# Reading a Binder Surface: Questions on an RNase A-like Domain

The target is an RNase A-like domain-containing protein from Streptomyces; the sequence below may be only one domain of it.

Target sequence: MTAGNAFPGVAHTLDEHVGISDARAIELAGRKSSGRNSVFVDHSTAQQVADYAVAFNKTRIKNWLRGSQQQLPFSGRFGANTSLGNTFYADGTRVATGNGYFIQLTRAKGHPGGFYISTLYPK

The binder is a minibinder of 68 residues, and it makes its contacts through helix 1 and helix 3.

Starting design: MEEVRQALSSANQQIKNKNFSQAKKSIEDAEKYLEELEKEGDPAYAQQIELFKAALKSAKRKLEEKSQ

Folding the sequences together gives this model.
């Protein structure tokens, strides 16, 4: 586990979706209520998606930070019709994702910018 | 190939429902079907076989954890 400087305001929140083995992703899928766990194709892709999602949604994030809501979830697309990763299921099924992502920010006074990324995965 | 997937899916559901004897049987079925699939030696299935092996190992671990 590297010191968490790969994503702004994030420590350890992406270890289910970035840089893990297929076997680990399958195990996680079997423990989640959703029955699945998606993983980015690589760390670079995840970092680019995170940077893009925050930059593109700057006004939304700014407005959220002025409110009181603890979390800000949203979805978007990154790039053209290129798969960002794979979705794994407990039965060993693996399906390539599209170019969509889901991100959730969580308010955190001690982080630069006042938040960290609590969830980020391809979909 | 569908036989392996269905046995694993059944095992996972039966573990969730706490049907541990049935889950053990479904795991044994998955092992049998996976062995038969491996004996076919078709390189087109090599990657999916590795995913099934990982899924089988995960199901066995869950069964041990939940049935103690």
């Amino acid at each position: 586990m590297t010191a968490g400087n790969a994503f702004p305001g994030v420590a350890h929140t992406l270890d289910e979706h970035v840089g893990i083995s297929d076997a680990r992703a399958i195990e996680l899928a079997g423990r989640k209520s959703s029955g699945r766990n998606s993983v980015f194709v690589d760390h670079s892709t995840a970092q680019q998606v995170a940077d893009y999602a925050v930059a593109f949604n700057k006004t939304r994030i700014k407005n959220w930070l002025r409110g009181s809501q603890q979390q800000l979830p949203f979805s978007g697309r990154f790039g053209a019709n290129t798969s960002l990763g794979n979705t794994f299921y407990a039965d060993g099924t693996r399906v390539a994702t599209g170019n969509g992502y889901f991100i959730q920010l969580t308010r955190a006074k001690g982080h630069p910018g006042g938040f960290y990324i609590s969830t980020l995965y391809p979909k | 190939m569908e036989e392996v997937r269905q046995a694993l899916s059944s095992a996972n559901q039966q573990i969730k429902n706490k049907n541990f004897s049935q889950a053990k049987k479904s795991i044994e079925d998955a092992e049998k079907y996976l062995e038969e699939l491996e004996k076919e030696g078709d390189p087109a299935y090599a990657q999916q076989i590795e995913l099934f092996k990982a899924a089988l190992k995960s199901a066995k671990r869950k069964l041990e954890e939940k049935s103690q």

The site on the target has two parts. One is a helix carrying D22, A23, I26, E27, G30 and R31. The other is a strand and loop region with F88, A90, D91, G92, T93 and R94. Acidic, basic and nonpolar groups sit close together here.

In the starting design, binder L51 packs on target D22, I26, G92 and R94, in the middle of the site. Binder R5 and L8 meet D91, and R5 also hydrogen-bonds to T93. Binder Q47 and Q48 reach R94 and the backbone of G92. Binder A54 and A55 pack on A23 and D91, while binder R61 and E65 form salt bridges with E27 and R31.

Every structure and every binding verdict here is computed, not measured. Each design is compared with the parent, the best design so far.

## 1. L51M/A54S/K62V

Tighter or looser predicted binding after L51M/A54S/K62V, three replacements on binder helix 3? Much looser, so the starting design remains the parent. In the parent, L51 packs on target D22, I26, G92 and R94, A54 packs on A23, and K62 only grazes G30. The model settles on no reliable pose for the new design, so its contacts cannot be read. The replacements came together, and none can be singled out.

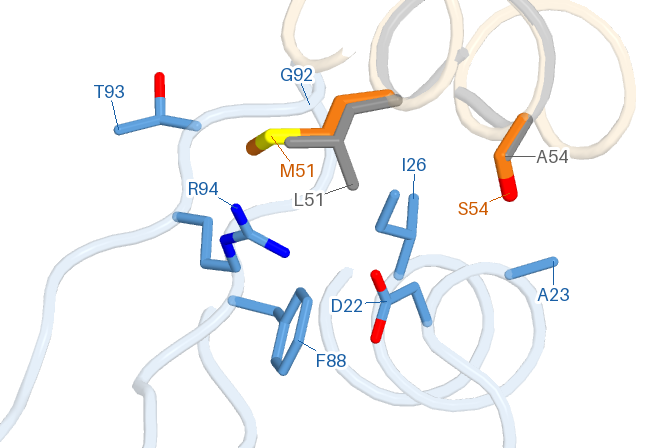
Close-up of L51M and A54S, laid onto the earlier design's pose, with target D22, A23, I26, G92 and R94 among the residues drawn. Only one of the repeated predictions is pictured each time, with dashes for its possible hydrogen bonds; only those that persist from model to model count as bonds in the text.

## 2. L8I/Q47G/L51E

A colleague thinks the L8I/Q47G/L51E design binds more poorly than the parent. Is that right? Yes, the prediction is far poorer binding, and the parent stays. L8 packs on target D91, Q47 hydrogen-bonds to R94, and L51 covers D22, I26, G92 and R94. The new pose is too uncertain to interpret. L51E probably contributes, since it puts a charge where a nonpolar side chain meets I26, but the design does not isolate it.

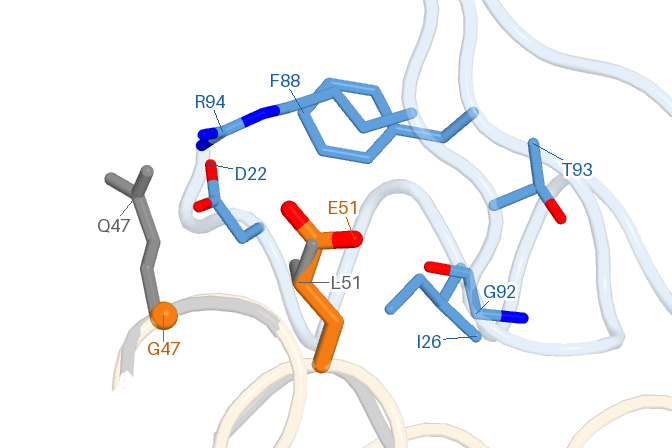
Close-up of L51E and Q47G, laid onto the earlier design's pose, with target D22, I26, G92 and R94 among the residues drawn.

## 3. S9G/N12D/E65L

In which direction does S9G/N12D/E65L push predicted binding? Sharply downward; the parent is kept. G9 touches target D91 as lightly as S9 did, and D12 now packs on A90. L65, however, has no steady contact, so the salt bridge from E65 to target R31 is gone, and binder L51 no longer packs on G92. Losing that charge pair may well hurt, as may placing the acidic D12 near target D91. The two cannot be separated here.

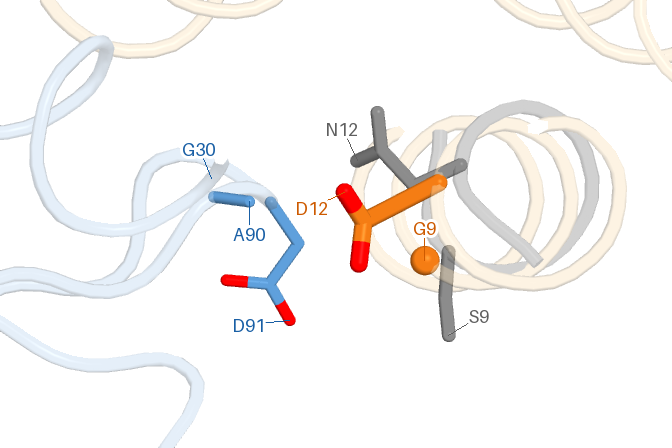
Close-up of N12D and S9G, with target G30, A90 and D91 drawn.

## 4. N12H

Does N12H, on binder helix 1, leave predicted binding unchanged? Yes, about the same, so the parent is not replaced. N12 lightly touches target A90 and D91. H12 packs on A90 and hydrogen-bonds to its backbone, while binder L51 gives up its packing on G92. The gain and the loss may roughly cancel.

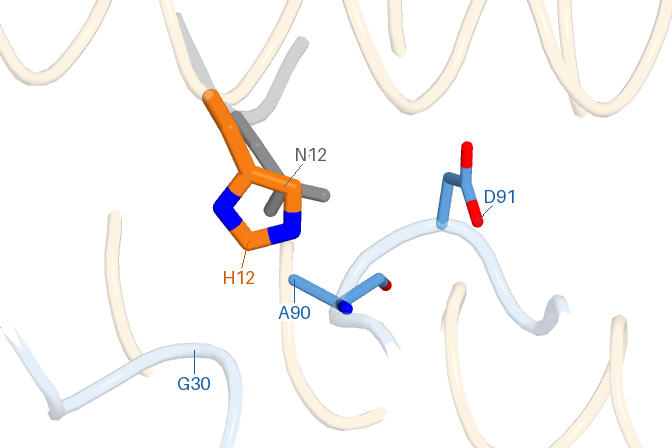
Close-up of N12H, with target G30, A90 and D91 drawn.

## 5. S21E

Tighter or looser predicted binding after S21E, on binder helix 2? Neither, really; the parent stays. Neither S21 nor E21 has a steady contact with the target. A new charge away from the interface would be expected to matter little to binding, and that fits.

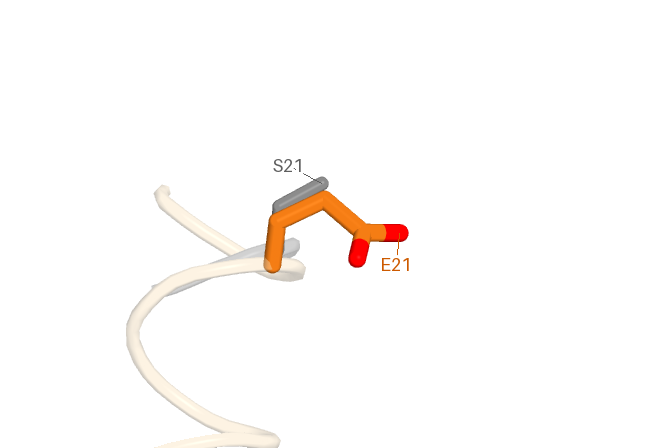
Close-up of S21E, where no target residue is close enough to be drawn.

## 6. N12H/E38I/S58A

Is a colleague right that the N12H/E38I/S58A design binds more poorly than the parent? No, it is predicted to bind better, and it becomes the new parent. H12 packs on target A90, and A58 packs on E27, which S58 only brushed. Position 38 has no steady target contact before or after. Binder L51 loses its packing on G92, and A55 loses its packing on D91. N12H alone made no clear difference in design 4, so the gain seems to need E38I, S58A or the combination; which one is unresolved.

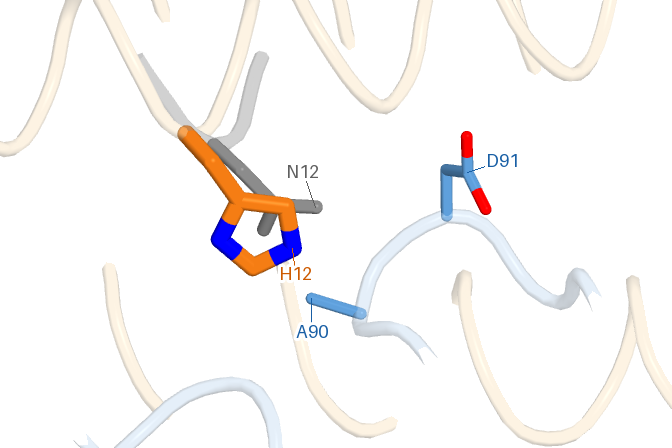
Close-up of N12H, with target A90 and D91 drawn.

## 7. L51M

In which direction does L51M, now made alone, push predicted binding? Steeply downward, so the parent is unchanged. L51 packs on target D22, I26 and R94, and the model finds no dependable pose with M51. This design isolates the replacement, so the drop belongs to it. Methionine is also nonpolar and similar in size, so polarity does not explain the result, and the contacts offer no clear reason.

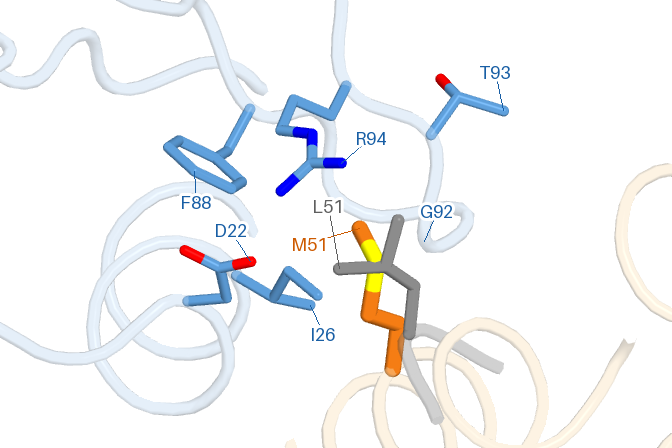
Close-up of L51M, with target D22, I26, G92 and R94 among the residues drawn.

## 8. Q48S/A54N/K62N

Does Q48S/A54N/K62N leave predicted binding unchanged? No, it goes down by a large margin, and the parent is retained. Q48 and K62 hydrogen-bond to the backbones of target G92 and G30. S48 has no steady contact, and N62 hardly reaches G30. N54 still packs on A23, but binder L51 loses I26. Serine and asparagine are shorter than the side chains they replace at 48 and 62, which may explain the missing hydrogen bonds. How much each replacement costs is unknown.

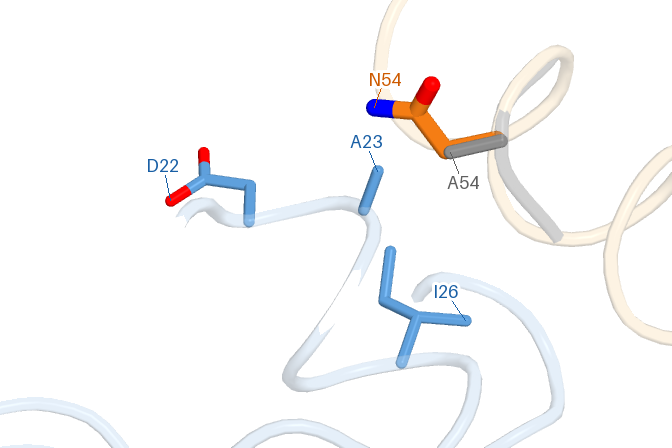
Close-up of A54N, with target D22, A23 and I26 drawn.

## 9. L51I/A54Y/E65D

Tighter or looser predicted binding after L51I/A54Y/E65D? Far looser; the parent holds. In the parent, L51 packs on target D22, I26 and R94, A54 packs on A23, and E65 lies only lightly against R31. The new pose cannot be trusted. Tyrosine is much bulkier than alanine and may not fit against A23, but the other two replacements could share the blame.

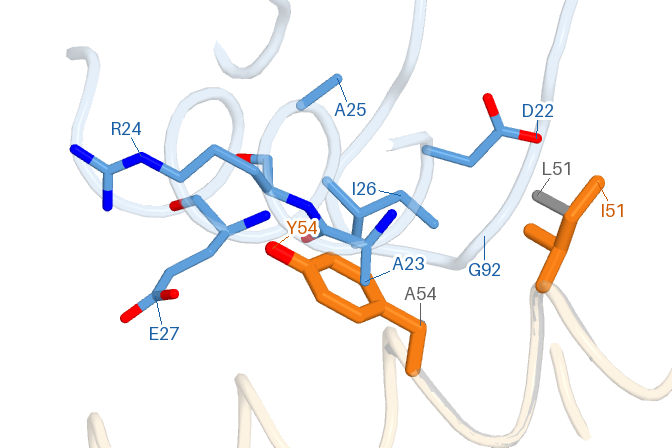
Close-up of L51I and A54Y, laid onto the earlier design's pose, with target D22, A23, I26, E27 and G92 among the residues drawn.

## 10. A55W

A colleague expects the A55W design to bind more poorly than the parent. Do you agree? Yes, binding is predicted to be much poorer, and the parent stays. A55 lies lightly against target I26, A90, D91 and G92, between the two parts of the site. No clear pose emerges with W55. The likely reason is size: tryptophan is far larger than alanine, and the spot is closely surrounded.

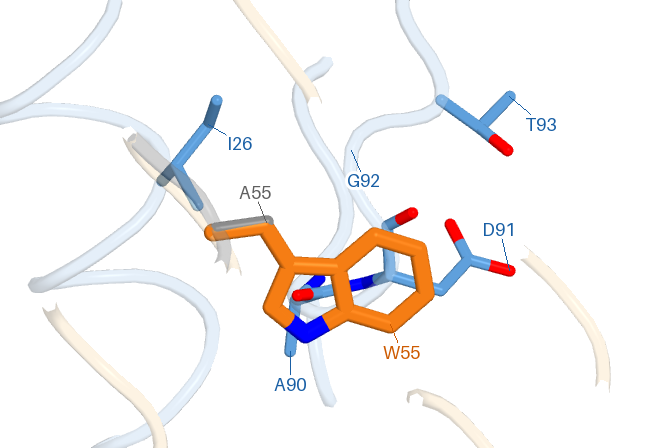
Close-up of A55W, laid onto the earlier design's pose, with target I26, A90, D91, G92 and T93 drawn.

## 11. L8N

In which direction does L8N push predicted binding? Strongly downward, so the parent is kept. N8 still packs on target D91, binder R5 gains a salt bridge with D91, and A55 packs there too. Against that, binder L51 loses R94, and binder R61 comes near target R31, a pairing of like charges. The lost nonpolar surface at position 8 probably matters more than the added polar contacts.

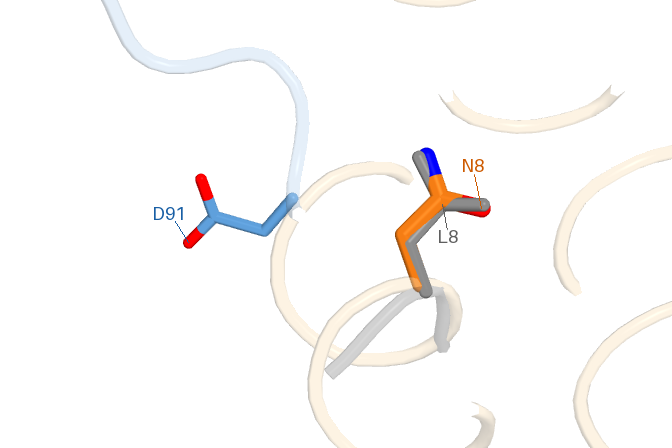
Close-up of L8N, with target D91 drawn.

## 12. F52E/R61Y/K62R

Does F52E/R61Y/K62R leave predicted binding unchanged? No, it falls a long way, and the parent remains. F52 lightly touches target D91 and G92, R61 packs on E27 and forms a salt bridge with it, and K62 hydrogen-bonds to the backbone of G30. The new design has no pose worth reading. Y61 cannot supply the positive charge that pairs with E27, and E52 adds a negative charge near D91. Either is a plausible cause, neither proven.

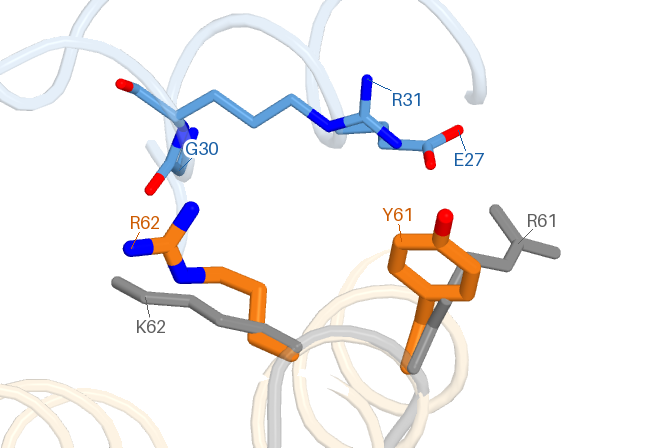
Close-up of K62R and R61Y, laid onto the earlier design's pose, with target E27, G30 and R31 drawn.

## 13. K62L

Tighter or looser predicted binding after K62L? Tighter, and this design becomes the new parent. K62 hydrogen-bonds to the backbone of target G30; L62 gives that up and packs on R31 instead. Leucine removes a positive charge close to the positive R31 and offers a nonpolar surface, which probably suits this spot better.

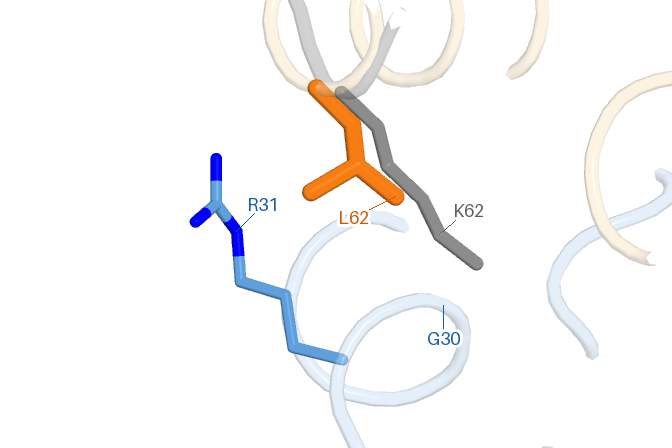
Close-up of K62L, with target G30 and R31 drawn.

## 14. L62Q

Is it true, as a colleague suspects, that the L62Q design binds more poorly than the parent? Yes, it is predicted to bind less well, so the parent stays. Q62 packs on both target G30 and R31, and binder H12 gains a hydrogen bond to the backbone of A90. Contacts are added, yet the prediction falls. Glutamine is as uncharged as leucine but polar, so nonpolar character seems to be what helps at position 62.

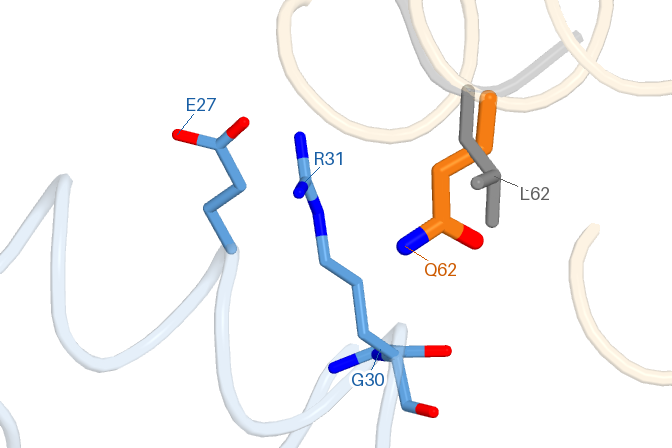
Close-up of L62Q, with target E27, G30 and R31 drawn.

## 15. L8F

In which direction does L8F push predicted binding? Nowhere much; it stays about level, and the parent is not replaced. F8 packs on target D91 as L8 did, and binder L51 regains its packing on G92. Phenylalanine is also large and nonpolar, which probably explains why it is tolerated where asparagine was not.

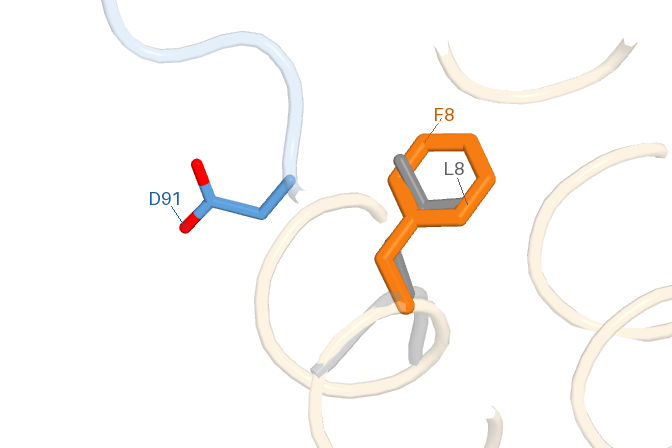
Close-up of L8F, with target D91 drawn.

## 16. R5K/H12V/A55V

Does R5K/H12V/A55V leave predicted binding unchanged? No, it drops severely, and the parent is retained. R5 packs on target D91 and hydrogen-bonds to T93, H12 packs on A90, and A55 sits lightly among I26, A90, D91 and G92. The model reaches no firm pose for the new design. Lysine keeps the positive charge at position 5, so lost charge is not the reason. Valine's extra bulk at 55 may be, but nothing here isolates it.

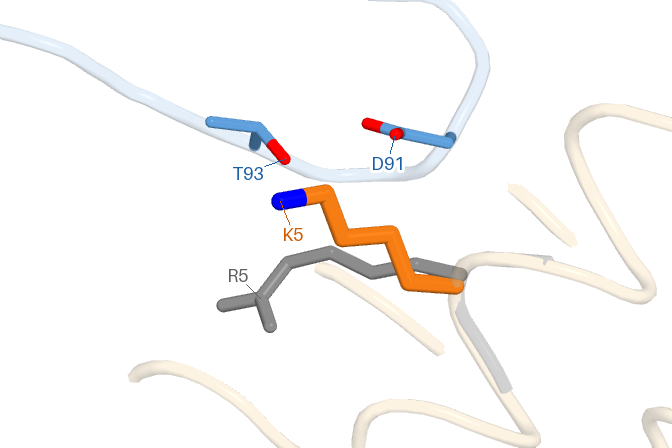
Close-up of R5K, laid onto the earlier design's pose, with target D91 and T93 drawn.

## 17. R5N

Tighter or looser predicted binding after R5N? Looser, so the parent stands. N5 packs on target D91 and hydrogen-bonds to its backbone, but the hydrogen bond to T93 is gone. Binder R61 also stops packing on E27 and moves close to R31, like charge near like charge. Asparagine is shorter than arginine and has no positive charge to set against D91, which probably accounts for the loss.

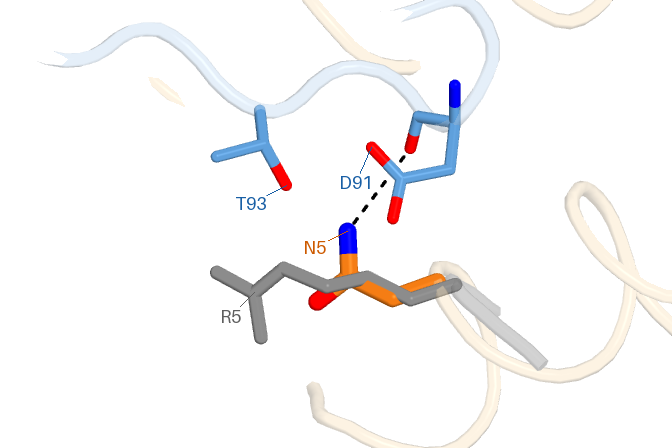
Close-up of R5N, with target D91 and T93 drawn.

## The best design overall

The best design is the one from question 13, which carries N12H, E38I, S58A and K62L. It is predicted to bind far better than the starting design, with a confidently modelled interface.

Best design: MEEVRQALSSAHQQIKNKNFSQAKKSIEDAEKYLEELIKEGDPAYAQQIELFKAALKAAKRLLEEKSQ

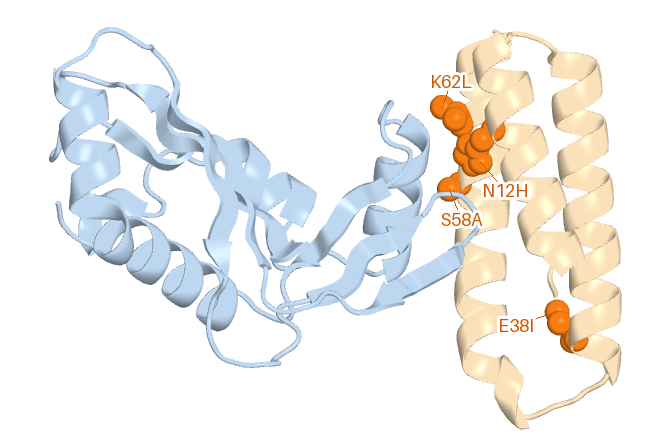
The whole complex, target pale blue and binder pale orange, with the side chains that differ from the start as orange spheres.

## What does this target want from a binder?

The predictions favor a nonpolar centre with matched charges around it. Binder position 51 faces target D22, I26 and R94 and should stay leucine: even methionine alone is predicted to be very costly. Position 8, against D91, wants a large nonpolar side chain. Leucine and phenylalanine score alike, while asparagine does badly.

Position 62, beside R31, favors leucine over lysine or glutamine. Position 55 should stay small, since tryptophan is strongly disfavored. Position 54, on A23, probably should too, though it was only changed alongside other residues.

Arginine suits position 5, near D91 and T93, and asparagine is a poorer substitute. Keeping R61 opposite E27, E65 opposite R31, and Q47 and Q48 near R94 and G92 is sensible, but the evidence is weaker because those positions changed only in combinations. H12 on A90 and A58 on E27 belong to the best design, although H12 alone made little difference and A58 was never tested alone.

Avoid bulk where the two parts of the site close around the binder, polar replacements at the nonpolar contacts, and like charges face to face. Do not simply count contacts either: L62Q and L8N both gained some and were still predicted to bind less well.